# Substitutions in an antibody Fv against a Chitinophaga response regulator

Our target is a response regulator from Chitinophaga, or possibly one domain of it: MVKQIMIIDDDRDELEIFLEALEGVPAPYACTYAQSPEEAMIMLGDLQPDYIFIDFNMPRTNGLECLKAIKKLEQLRDTPLIIYSNSINDATRRDAYSAGAASCIVKPPTIEILTSMLKNILD

We start from this Fv, with VH and VL each numbered sequentially: VH: EVQLVESGGGLVRPGRSLRLSCTVSGFDFSNKAMSWVRQAPGKGLEWISFINNKAFGGTKEYAASVKGRFTISRDDSKNIAYLQMNSLKTEDTAVYYCTRTREYYSGYNSNYLLGVWGQGTTVTVSS VL: DIQMTQSPSSLSASVGDRVTITCRTSQDTYSNIAWYQQKPGKAPKLLIFDTRTLKTGVPSRFSGSGSGTVFTLTISSLQPEDFAAYYCQQSYGNPLTFGQGTRLEIK

Here is the predicted structure of the unmutated complex.
């Protein structure tokens, strides 16, 4: 079965990095990009991803606020939500886990490391 | 590392057949989609065929210019994509490239990108 | 099929110049436009997708812009290795279609 992955990130350069890393993952998947939390929430009315990656630093609605909004959607209660950010301090990490994040990862310096992380997360 | 190598090109007469192969290495071929793109001498690029991976149903698409004459296929156990070209015409003369096709969705819109290319194989159809 | 028309068909420029290539589409593609570079005797190389997103490894002097039916590729300071053919491609419709190409030559 095809695994459904959503990435929520306002930076399209981050999308390219994520897509390139996914090409190294041996499992079949479909990747959907939402450029804002607002777009993501509209799409999640129709989609039920197997994994959602949420960038923390976004205009208007940060990634923690986005995560909290997604956790309110009953149909997604068991969906892993991953905070995926350039930097994560201890307070941000604690808040994300308290809000129901399955994982918090720091964007790694290379595509090869990101591919390895994705292999572990996606199975 | 990642390599796509086309083979099977050559000189053929109109009406004959030729099979192109695209041998793939450096990645998991079985979960990737593939396309064929051709370029006639002095001309631009023309997408001609696509095959998805098995998880997406192995669906095939063809440009109108080749539909009914060309057949795309794949052998995941051998890491090879094929293009069977029947009833060749002089208009089919071109360099043929295989490409690894990336699909993703931006919002609800699907995107198909040709991110990895082979170096091509030349097919010349003439009498 | 979605028609893709590039202008100019050919362009002469000097190292250091800013150049702009335009791609016009016959209908809305929802900004699903990619740009490819092809050097003589070589396979095409993906530069930009989704109108403005640079492929990994592409120098920042390349940029894309546009909306609706008009899109541009810009090279901000032309380098010797940039003399090539350039193609736009829509990735929205079936079949995928390319522009006819723009040949960028050294002046």
């Amino acid at each position: 079965m095809v695994k459904q992955i959503m990435i929520i990130d306002d930076d399209r350069d981050e999308l390219e990095i994520f897509l390139e890393a996914l090409e190294g993952v041996p499992a079949p998947y479909a990747c959907t990009y939402a450029q804002s939390p607002e777009e993501a929430m509209i799409m999640l009315g129709d989609l039920q991803p197997d994994y959602i990656f949420i960038d923390f630093n976004m205009p208007r609605t940060n990634g923690l606020e986005c995560l909290k909004a997604i956790k309110k959607l009953e149909q997604l209660r068991d969906t892993p939500l991953i905070i995926y950010s350039n930097s994560i301090n201890d307070a941000t990490r604690r808040d994300a886990y308290s809000a129901g994040a399955a994982s918090c990862i720091v964007k790694p310096p290379t595509i090869e490391i990101l591919t390895s992380m994705l292999k572990n997360i996606l199975d | 590392e990642v390599q796509l190598v086309e083979s099977g090109g050559g000189l053929v007469r109109p009406g004959r057949s030729l099979r192109l192969s695209c041998t793939v290495s450096g990645f998991d071929f079985s979960n990737k989609a593939m396309s064929w793109v051709r370029q006639a001498p002095g001309k631009g690029l023309e997408w001609i065929s696509f095959i998805n991976n098995k998880a997406f149903g192995g669906t095939k698409e063809y440009a109108a210019s080749v539909k009914g004459r060309f057949t795309i296929s794949r052998d995941d156990s051998k890491n090879i994509a094929y293009l069977q070209m029947n009833s060749l015409k002089t208009e089919d003369t071109a360099v043929y490239y295989c490409t690894r096709t990336r699909e993703y969705y931006s919002g609800y819109n699907s995107n198909y990108l040709l991110g990895v290319w082979g170096q091509g194989t030349t097919v010349t159809v003439s009498s | 099929d979605i028609q893709m028309t590039q202008s100019p068909s050919s362009l002469s420029a000097s190292v250091g110049d800013r150049v702009t290539i335009t791609c016009r589409t016959s209908q809305d593609t929802y900004s699903n436009i990619a740009w490819y570079q092809q050097k003589p005797g070589k396979a095409p190389k993906l530069l930009i997708f989704d109108t403005r997103t640079l492929k990994t490894g592409v120098p920042s002097r390349f940029s894309g812009s546009g909306s609706g039916t008009v899109f541009t590729l810009t090279i901000s300071s032309l380098q010797p290795e940039d003399f090539a053919a350039y193609y736009c491609q829509q990735s929205y419709g079936n079949p995928l279609t390319f522009g006819q190409g723009t040949r960028l030559e050294i002046k």

Every structure and every change in binding here comes from computation, not from measurement.

## VH G107I

We begin in CDR-H3 with VH G107I. The glycine makes a backbone-to-backbone hydrogen bond with the target's Y33.

The substitution is predicted to strengthen binding, and this candidate becomes the baseline. Isoleucine gives up that bond but rests against E39, I42 and M43 on a target helix. VH Y108 loses its contacts with the target's M43 and D46, while VL F49 picks up L19. Covering a largely nonpolar patch probably repays the lost hydrogen bonds.

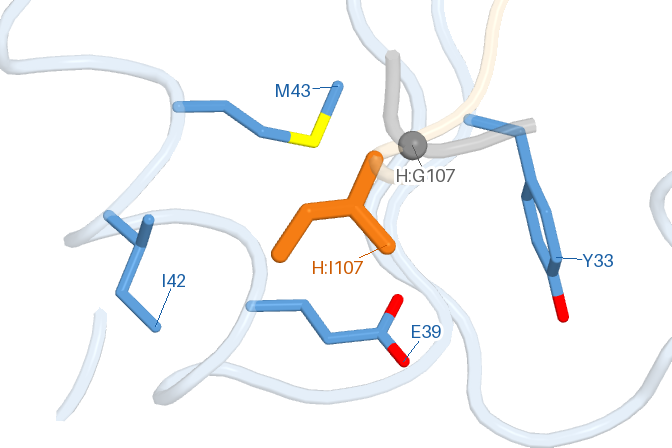
VH G107I near the target's Y33, E39, I42 and M43, with the old residue in gray, the new in orange and the target's in blue. The close-ups each come from a single predicted structure, whose polar contacts are dashed; a bond that most other predictions lack is treated as absent in the text.

## VH Y104L and VL T53L

Now we pair VH Y104L with VL T53L. The CDR-H3 tyrosine lies against the target's L15, L19 and Y33, and the CDR-L2 threonine touches its R12.

This candidate comes out far behind in the prediction, so we keep the baseline. It has no reliable pose from which to read new contacts. Leucine may be a poor stand-in for a broad ring at VH 104, but either substitution could be responsible.

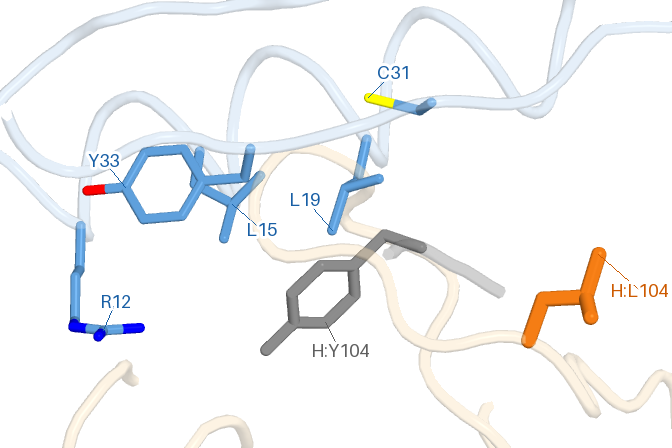
VH Y104L, with the variant laid onto the earlier pose, beside the target's R12, L15, L19, C31 and Y33.

## VL F49Y

VL F49Y adds a hydroxyl to a framework phenylalanine that sits against the target's E16 and L19.

The change is computed to be highly unfavorable, and phenylalanine stays. Tyrosine keeps both contacts and even adds a hydrogen bond to E16, so the contacts do not explain the loss. Burying a hydroxyl may cost more than the bond returns.

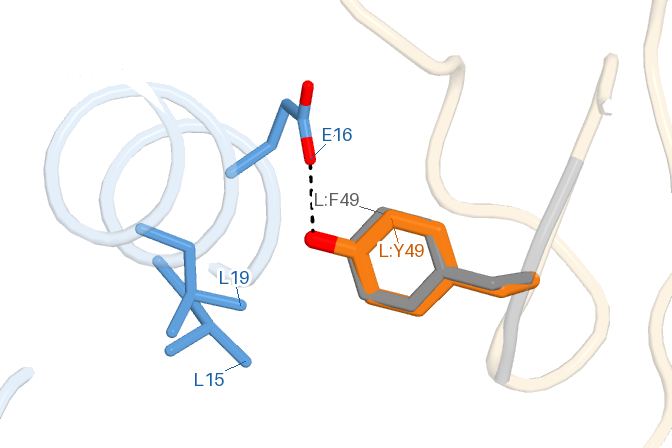
VL F49Y with the target's L15, E16 and L19.

## VL T53I

Here we try VL T53I alone, replacing the threonine that touches the target's R12.

The candidate outperforms the baseline in silico and takes its place. Isoleucine also leans on R12, while VL D50 loses some close contact with that residue. Arginine has a hydrocarbon stem beneath its charged tip, and isoleucine plausibly covers that stem better than threonine does.

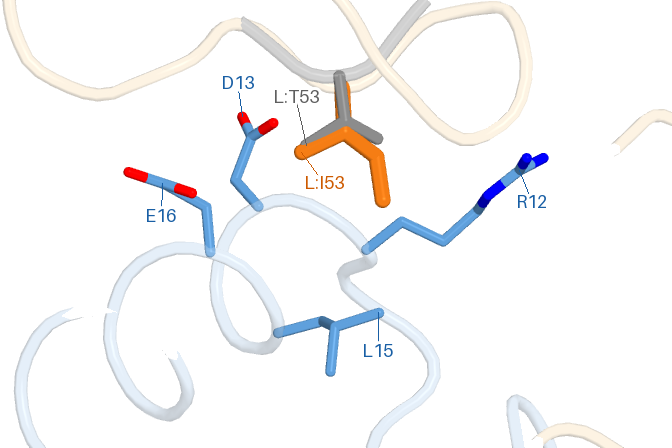
VL T53I with the target's R12, D13, L15 and E16.

## VL F49D and VL I53N

Next come VL F49D and VL I53N together. In this baseline, the phenylalanine contacts the target's L15, E16 and L19, and the isoleucine contacts R12.

We get a candidate expected to be a much weaker binder, and we set it aside. No dependable pose emerges. Both substitutions remove nonpolar surface, and aspartate would bring a negative charge near E16, though we cannot divide the blame.

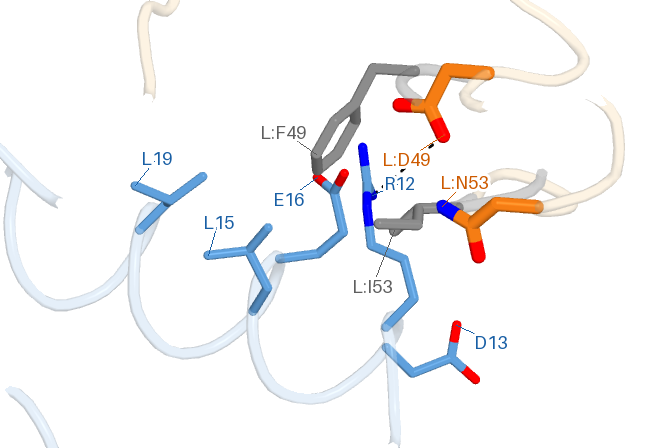
VL I53N and VL F49D with the target's R12, D13, L15, E16 and L19.

## VH Y104F and VH I107L

Back in CDR-H3, we combine VH Y104F and VH I107L. The tyrosine covers the target's L15 and L19, and the isoleucine covers E39, I42 and M43.

Together they come out ahead in the prediction, and both enter the baseline. Each new residue keeps those partners, while VL D50 loses its salt bridge to the target's R12. Dropping a hydroxyl beside two leucines could help, as could a better fit at VH 107, but neither is isolated here.

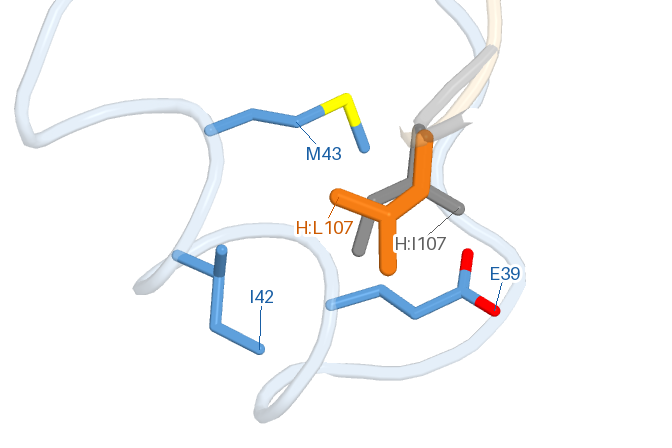
VH I107L with the target's E39, I42 and M43.

## VH F56G and VH E103T

This candidate carries VH F56G and VH E103T. The CDR-H2 phenylalanine touches the target's V2, and the CDR-H3 glutamate only grazes its L19.

The pair is predicted to weaken binding sharply, and neither is kept. The pose is too uncertain to interpret. Glycine would leave V2 uncovered, and the glutamate might help shape its own loop, so either could matter.

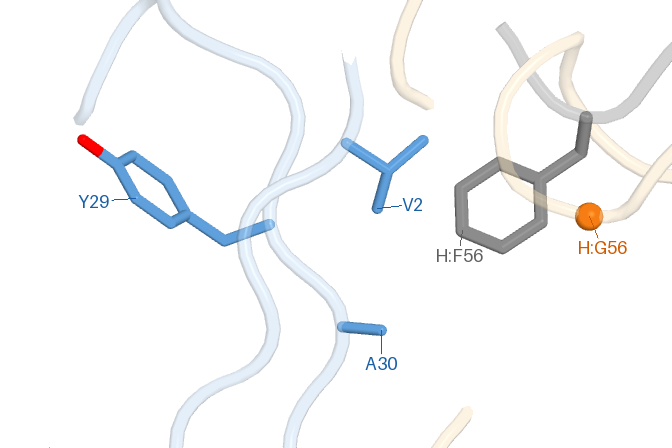
VH F56G with the target's V2, Y29 and A30.

## VH L107G

VH L107G restores the original glycine, removing the leucine that lies on the target's E39, I42 and M43.

In silico, it underperforms by a wide margin, so leucine remains. The backbone bond to the target's Y33 returns, VH Y108 recovers M43 and D46, and VL T56 touches I111. All those contacts apparently count for less than one nonpolar side chain on this helix.

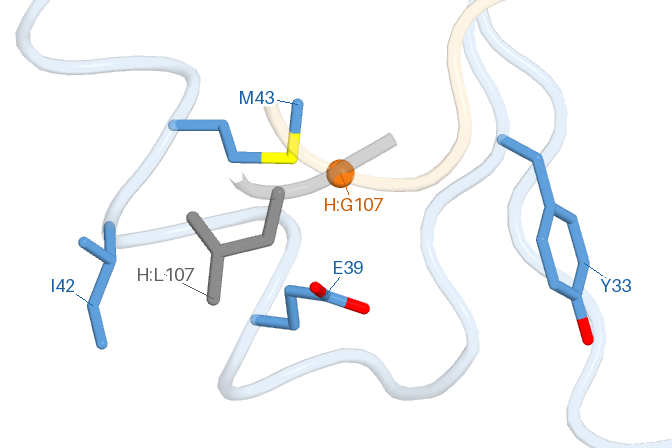
VH L107G with the target's Y33, E39, I42 and M43.

## VH F104Y and VL K55H

Consider VH F104Y with VL K55H. The phenylalanine rests on the target's L15 and L19, and the CDR-L2 lysine forms salt bridges with E16 and E20.

This combination is computed to be strongly unfavorable, and the baseline holds. Tyrosine touches the same leucines, and VL D50 regains its bridge to the target's R12, but histidine offers only a hydrogen bond to E16. Losing positive charge beside two glutamates is a likely cost, although the restored hydroxyl may contribute.

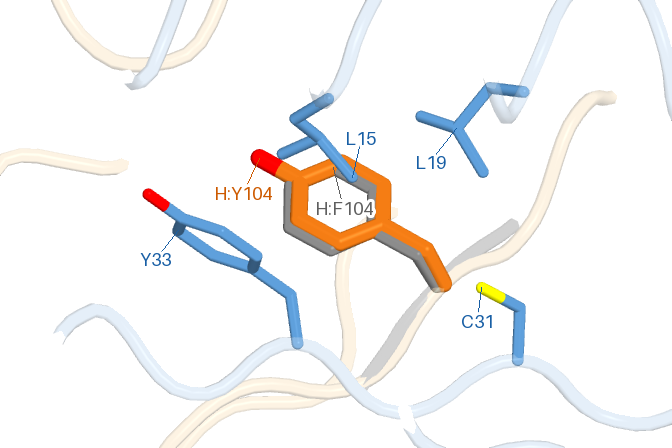
VH F104Y with the target's L15, L19, C31 and Y33.

## VL L54R

VL L54R places a positive charge in CDR-L2, where the leucine just brushes the target's E16.

Predicted binding is essentially unchanged, and we stay with leucine. Arginine hardly reaches E16 either, and VL K55 loses its salt bridge to that residue. A charge probably needs to face its partner to help.

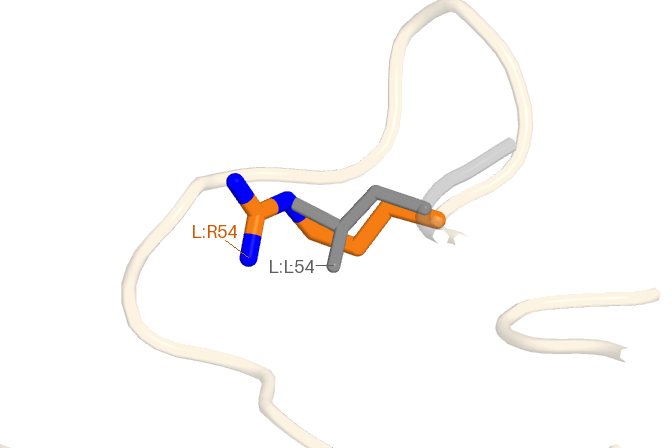
VL L54R, with no target residue close enough to be drawn.

## VH F56M

With VH F56M, we swap the ring touching the target's V2 for a flexible nonpolar chain.

The two come out about level in the prediction, so phenylalanine is retained. Methionine contacts V2 as well, which suggests that this spot does not need an aromatic ring.

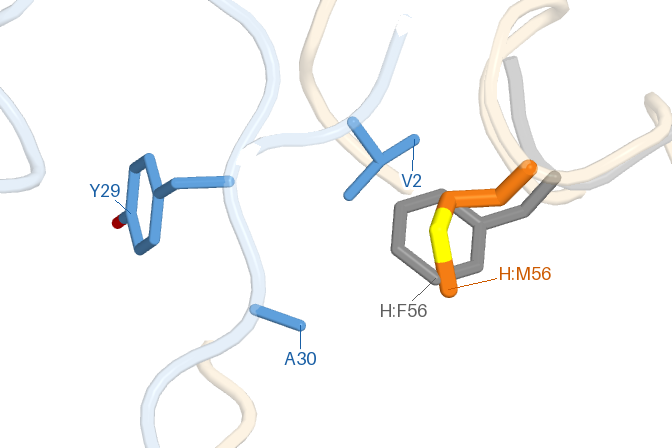
VH F56M with the target's V2, Y29 and A30.

## VL I53S

VL I53S puts a small polar residue in place of the isoleucine against the target's R12.

A far weaker binder is expected, and isoleucine stays. The candidate cannot be placed on the target with confidence. Serine presumably has too little hydrocarbon to cover the arginine's stem.

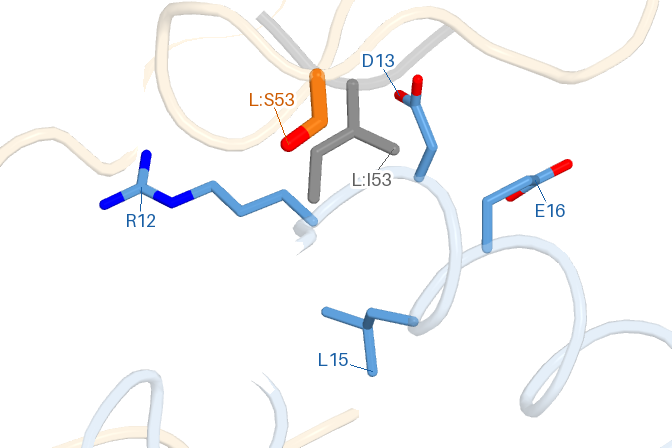
VL I53S with the target's R12, D13, L15 and E16.

## VH R102K

VH R102K keeps the charge but changes its shape. This CDR-H3 arginine forms salt bridges with the target's E16, E20 and E23 and lies against L19.

Lysine is predicted to weaken binding, so we keep arginine. All those contacts persist, and VH N31 adds a hydrogen bond to the backbone of the target's P26, so the contacts leave the result unexplained. Arginine's broad, flat tip may serve several carboxylates at once better than lysine's single amine.

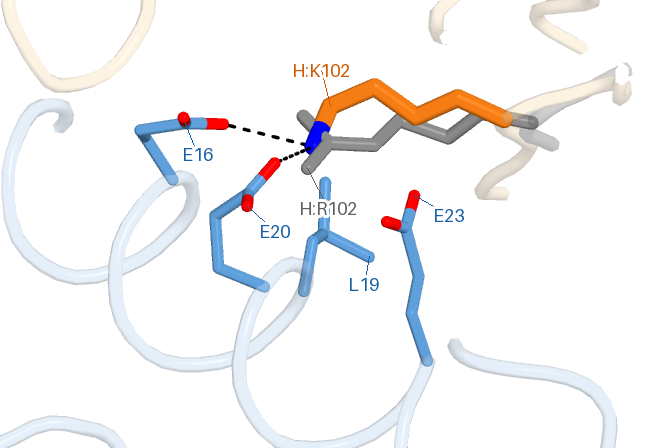
VH R102K with the target's E16, L19, E20 and E23.

## VH D28W and VL K55A

Now take VH D28W with VL K55A. The CDR-H1 aspartate touches the target's P26, and the lysine bridges E16 and E20.

The candidate underperforms badly in silico and is dropped. Tryptophan still touches P26, and VH N31 trades some contact with the target's A27 for a hydrogen bond to the P26 backbone. Alanine loses both salt bridges and scarcely reaches E16. That echoes the histidine candidate, but once again the lysine is not changed alone.

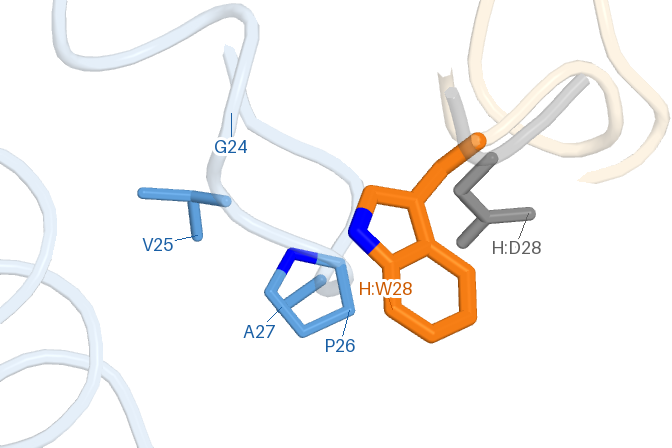
VH D28W with the target's G24, V25, P26 and A27.

## VH L107N

VH L107N introduces a polar side chain of similar size where leucine meets the target's E39, I42 and M43.

The prediction puts it far behind, and leucine keeps its place. Asparagine makes no lasting contact with the target. Alongside glycine and isoleucine, this suggests that the patch wants nonpolar bulk, and that size alone will not do.

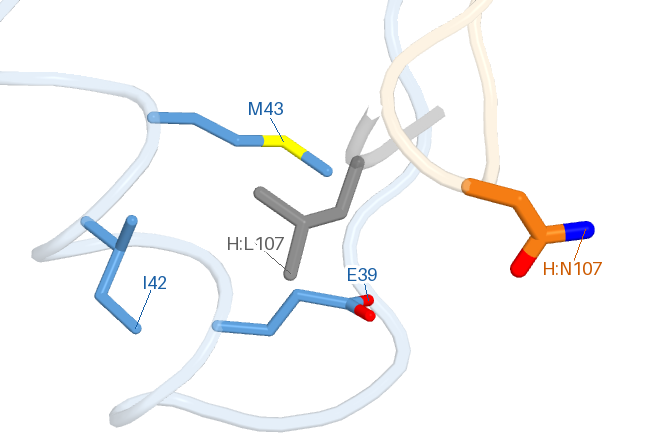
VH L107N with the target's E39, I42 and M43.

## VH K32S

In CDR-H1, VH K32S shortens a lysine that lies along the target's E23 and hydrogen-bonds to its backbone.

The substitution is computed to be very unfavorable, so lysine remains. There is no trustworthy pose to inspect. Serine is probably too short to reach E23, and it removes a positive charge near an acidic surface.

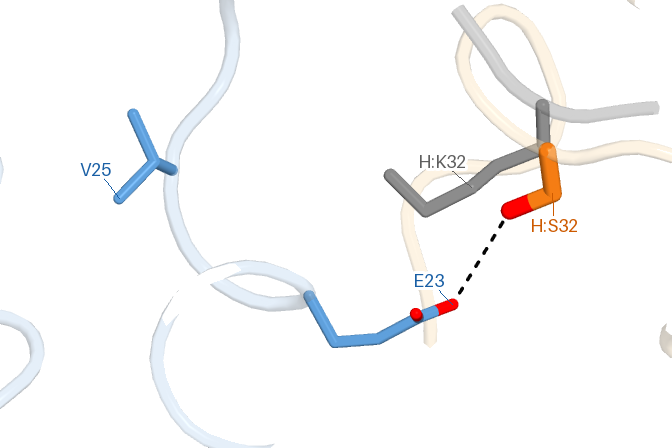
VH K32S with the target's E23 and V25.

## VL I53G

VL I53G removes the side chain that rests on the target's R12.

Glycine is predicted to weaken binding greatly, and the baseline stands. As with serine, the pose is uncertain. The likely cause is lost cover for R12, perhaps with added flexibility in the loop.

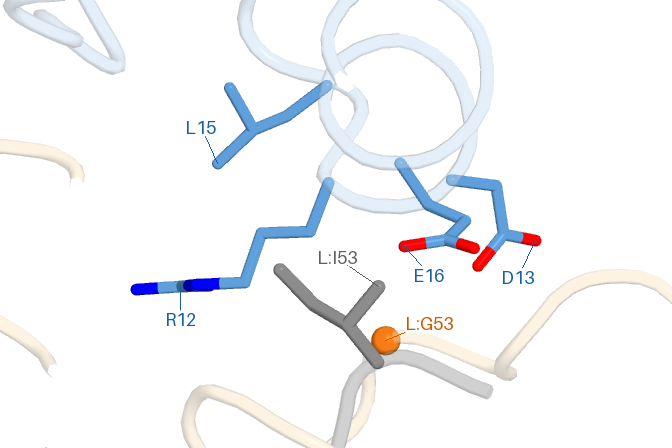
VL I53G with the target's R12, D13, L15 and E16.

## The resulting design

The best design overall carries VH Y104F, VH G107L and VL T53I: VH: EVQLVESGGGLVRPGRSLRLSCTVSGFDFSNKAMSWVRQAPGKGLEWISFINNKAFGGTKEYAASVKGRFTISRDDSKNIAYLQMNSLKTEDTAVYYCTRTREFYSLYNSNYLLGVWGQGTTVTVSS VL: DIQMTQSPSSLSASVGDRVTITCRTSQDTYSNIAWYQQKPGKAPKLLIFDTRILKTGVPSRFSGSGSGTVFTLTISSLQPEDFAAYYCQQSYGNPLTFGQGTRLEIK

It is expected to be a much stronger binder than our starting Fv, and its interface is modelled with confidence.

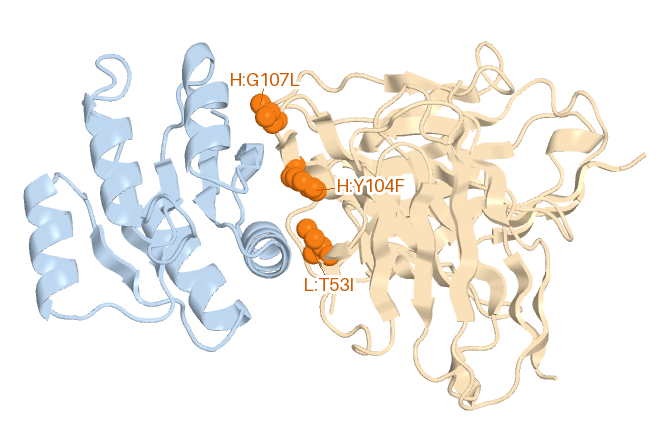
The whole final complex, with the target in pale blue, the binder in pale orange and side chains that differ from the start as orange spheres.

## What this target wants

The predictions favor nonpolar side chains at several sites. VH 107 wants leucine or isoleucine against the target's E39, I42 and M43, and VL 53 wants isoleucine along R12. Phenylalanine suits VL 49 beside the target's E16 and L19. It also suits VH 104 over L15 and L19, though that position is only ever changed in pairs. At VH 56, phenylalanine and methionine serve about equally against the target's V2.

They also favor long, positive side chains facing the target's E16, E20 and E23: arginine at VH 102, lysine at VH 32 and, less certainly, lysine at VL 55. Other contacts persist but go untested, including VH R100 with the target's E23, VH N31 with its V25 to P28 loop, and the backbone bonds from VH Y105 to its C31 and Y33.

Finally, the predictions argue against small or polar residues at VH 107 and VL 53, a hydroxyl at VL 49, and trimming the basic side chains. An extra hydrogen bond or salt bridge is no guarantee of stronger predicted binding here, and every gain comes from a candidate that makes the interface more nonpolar or refines its nonpolar fit.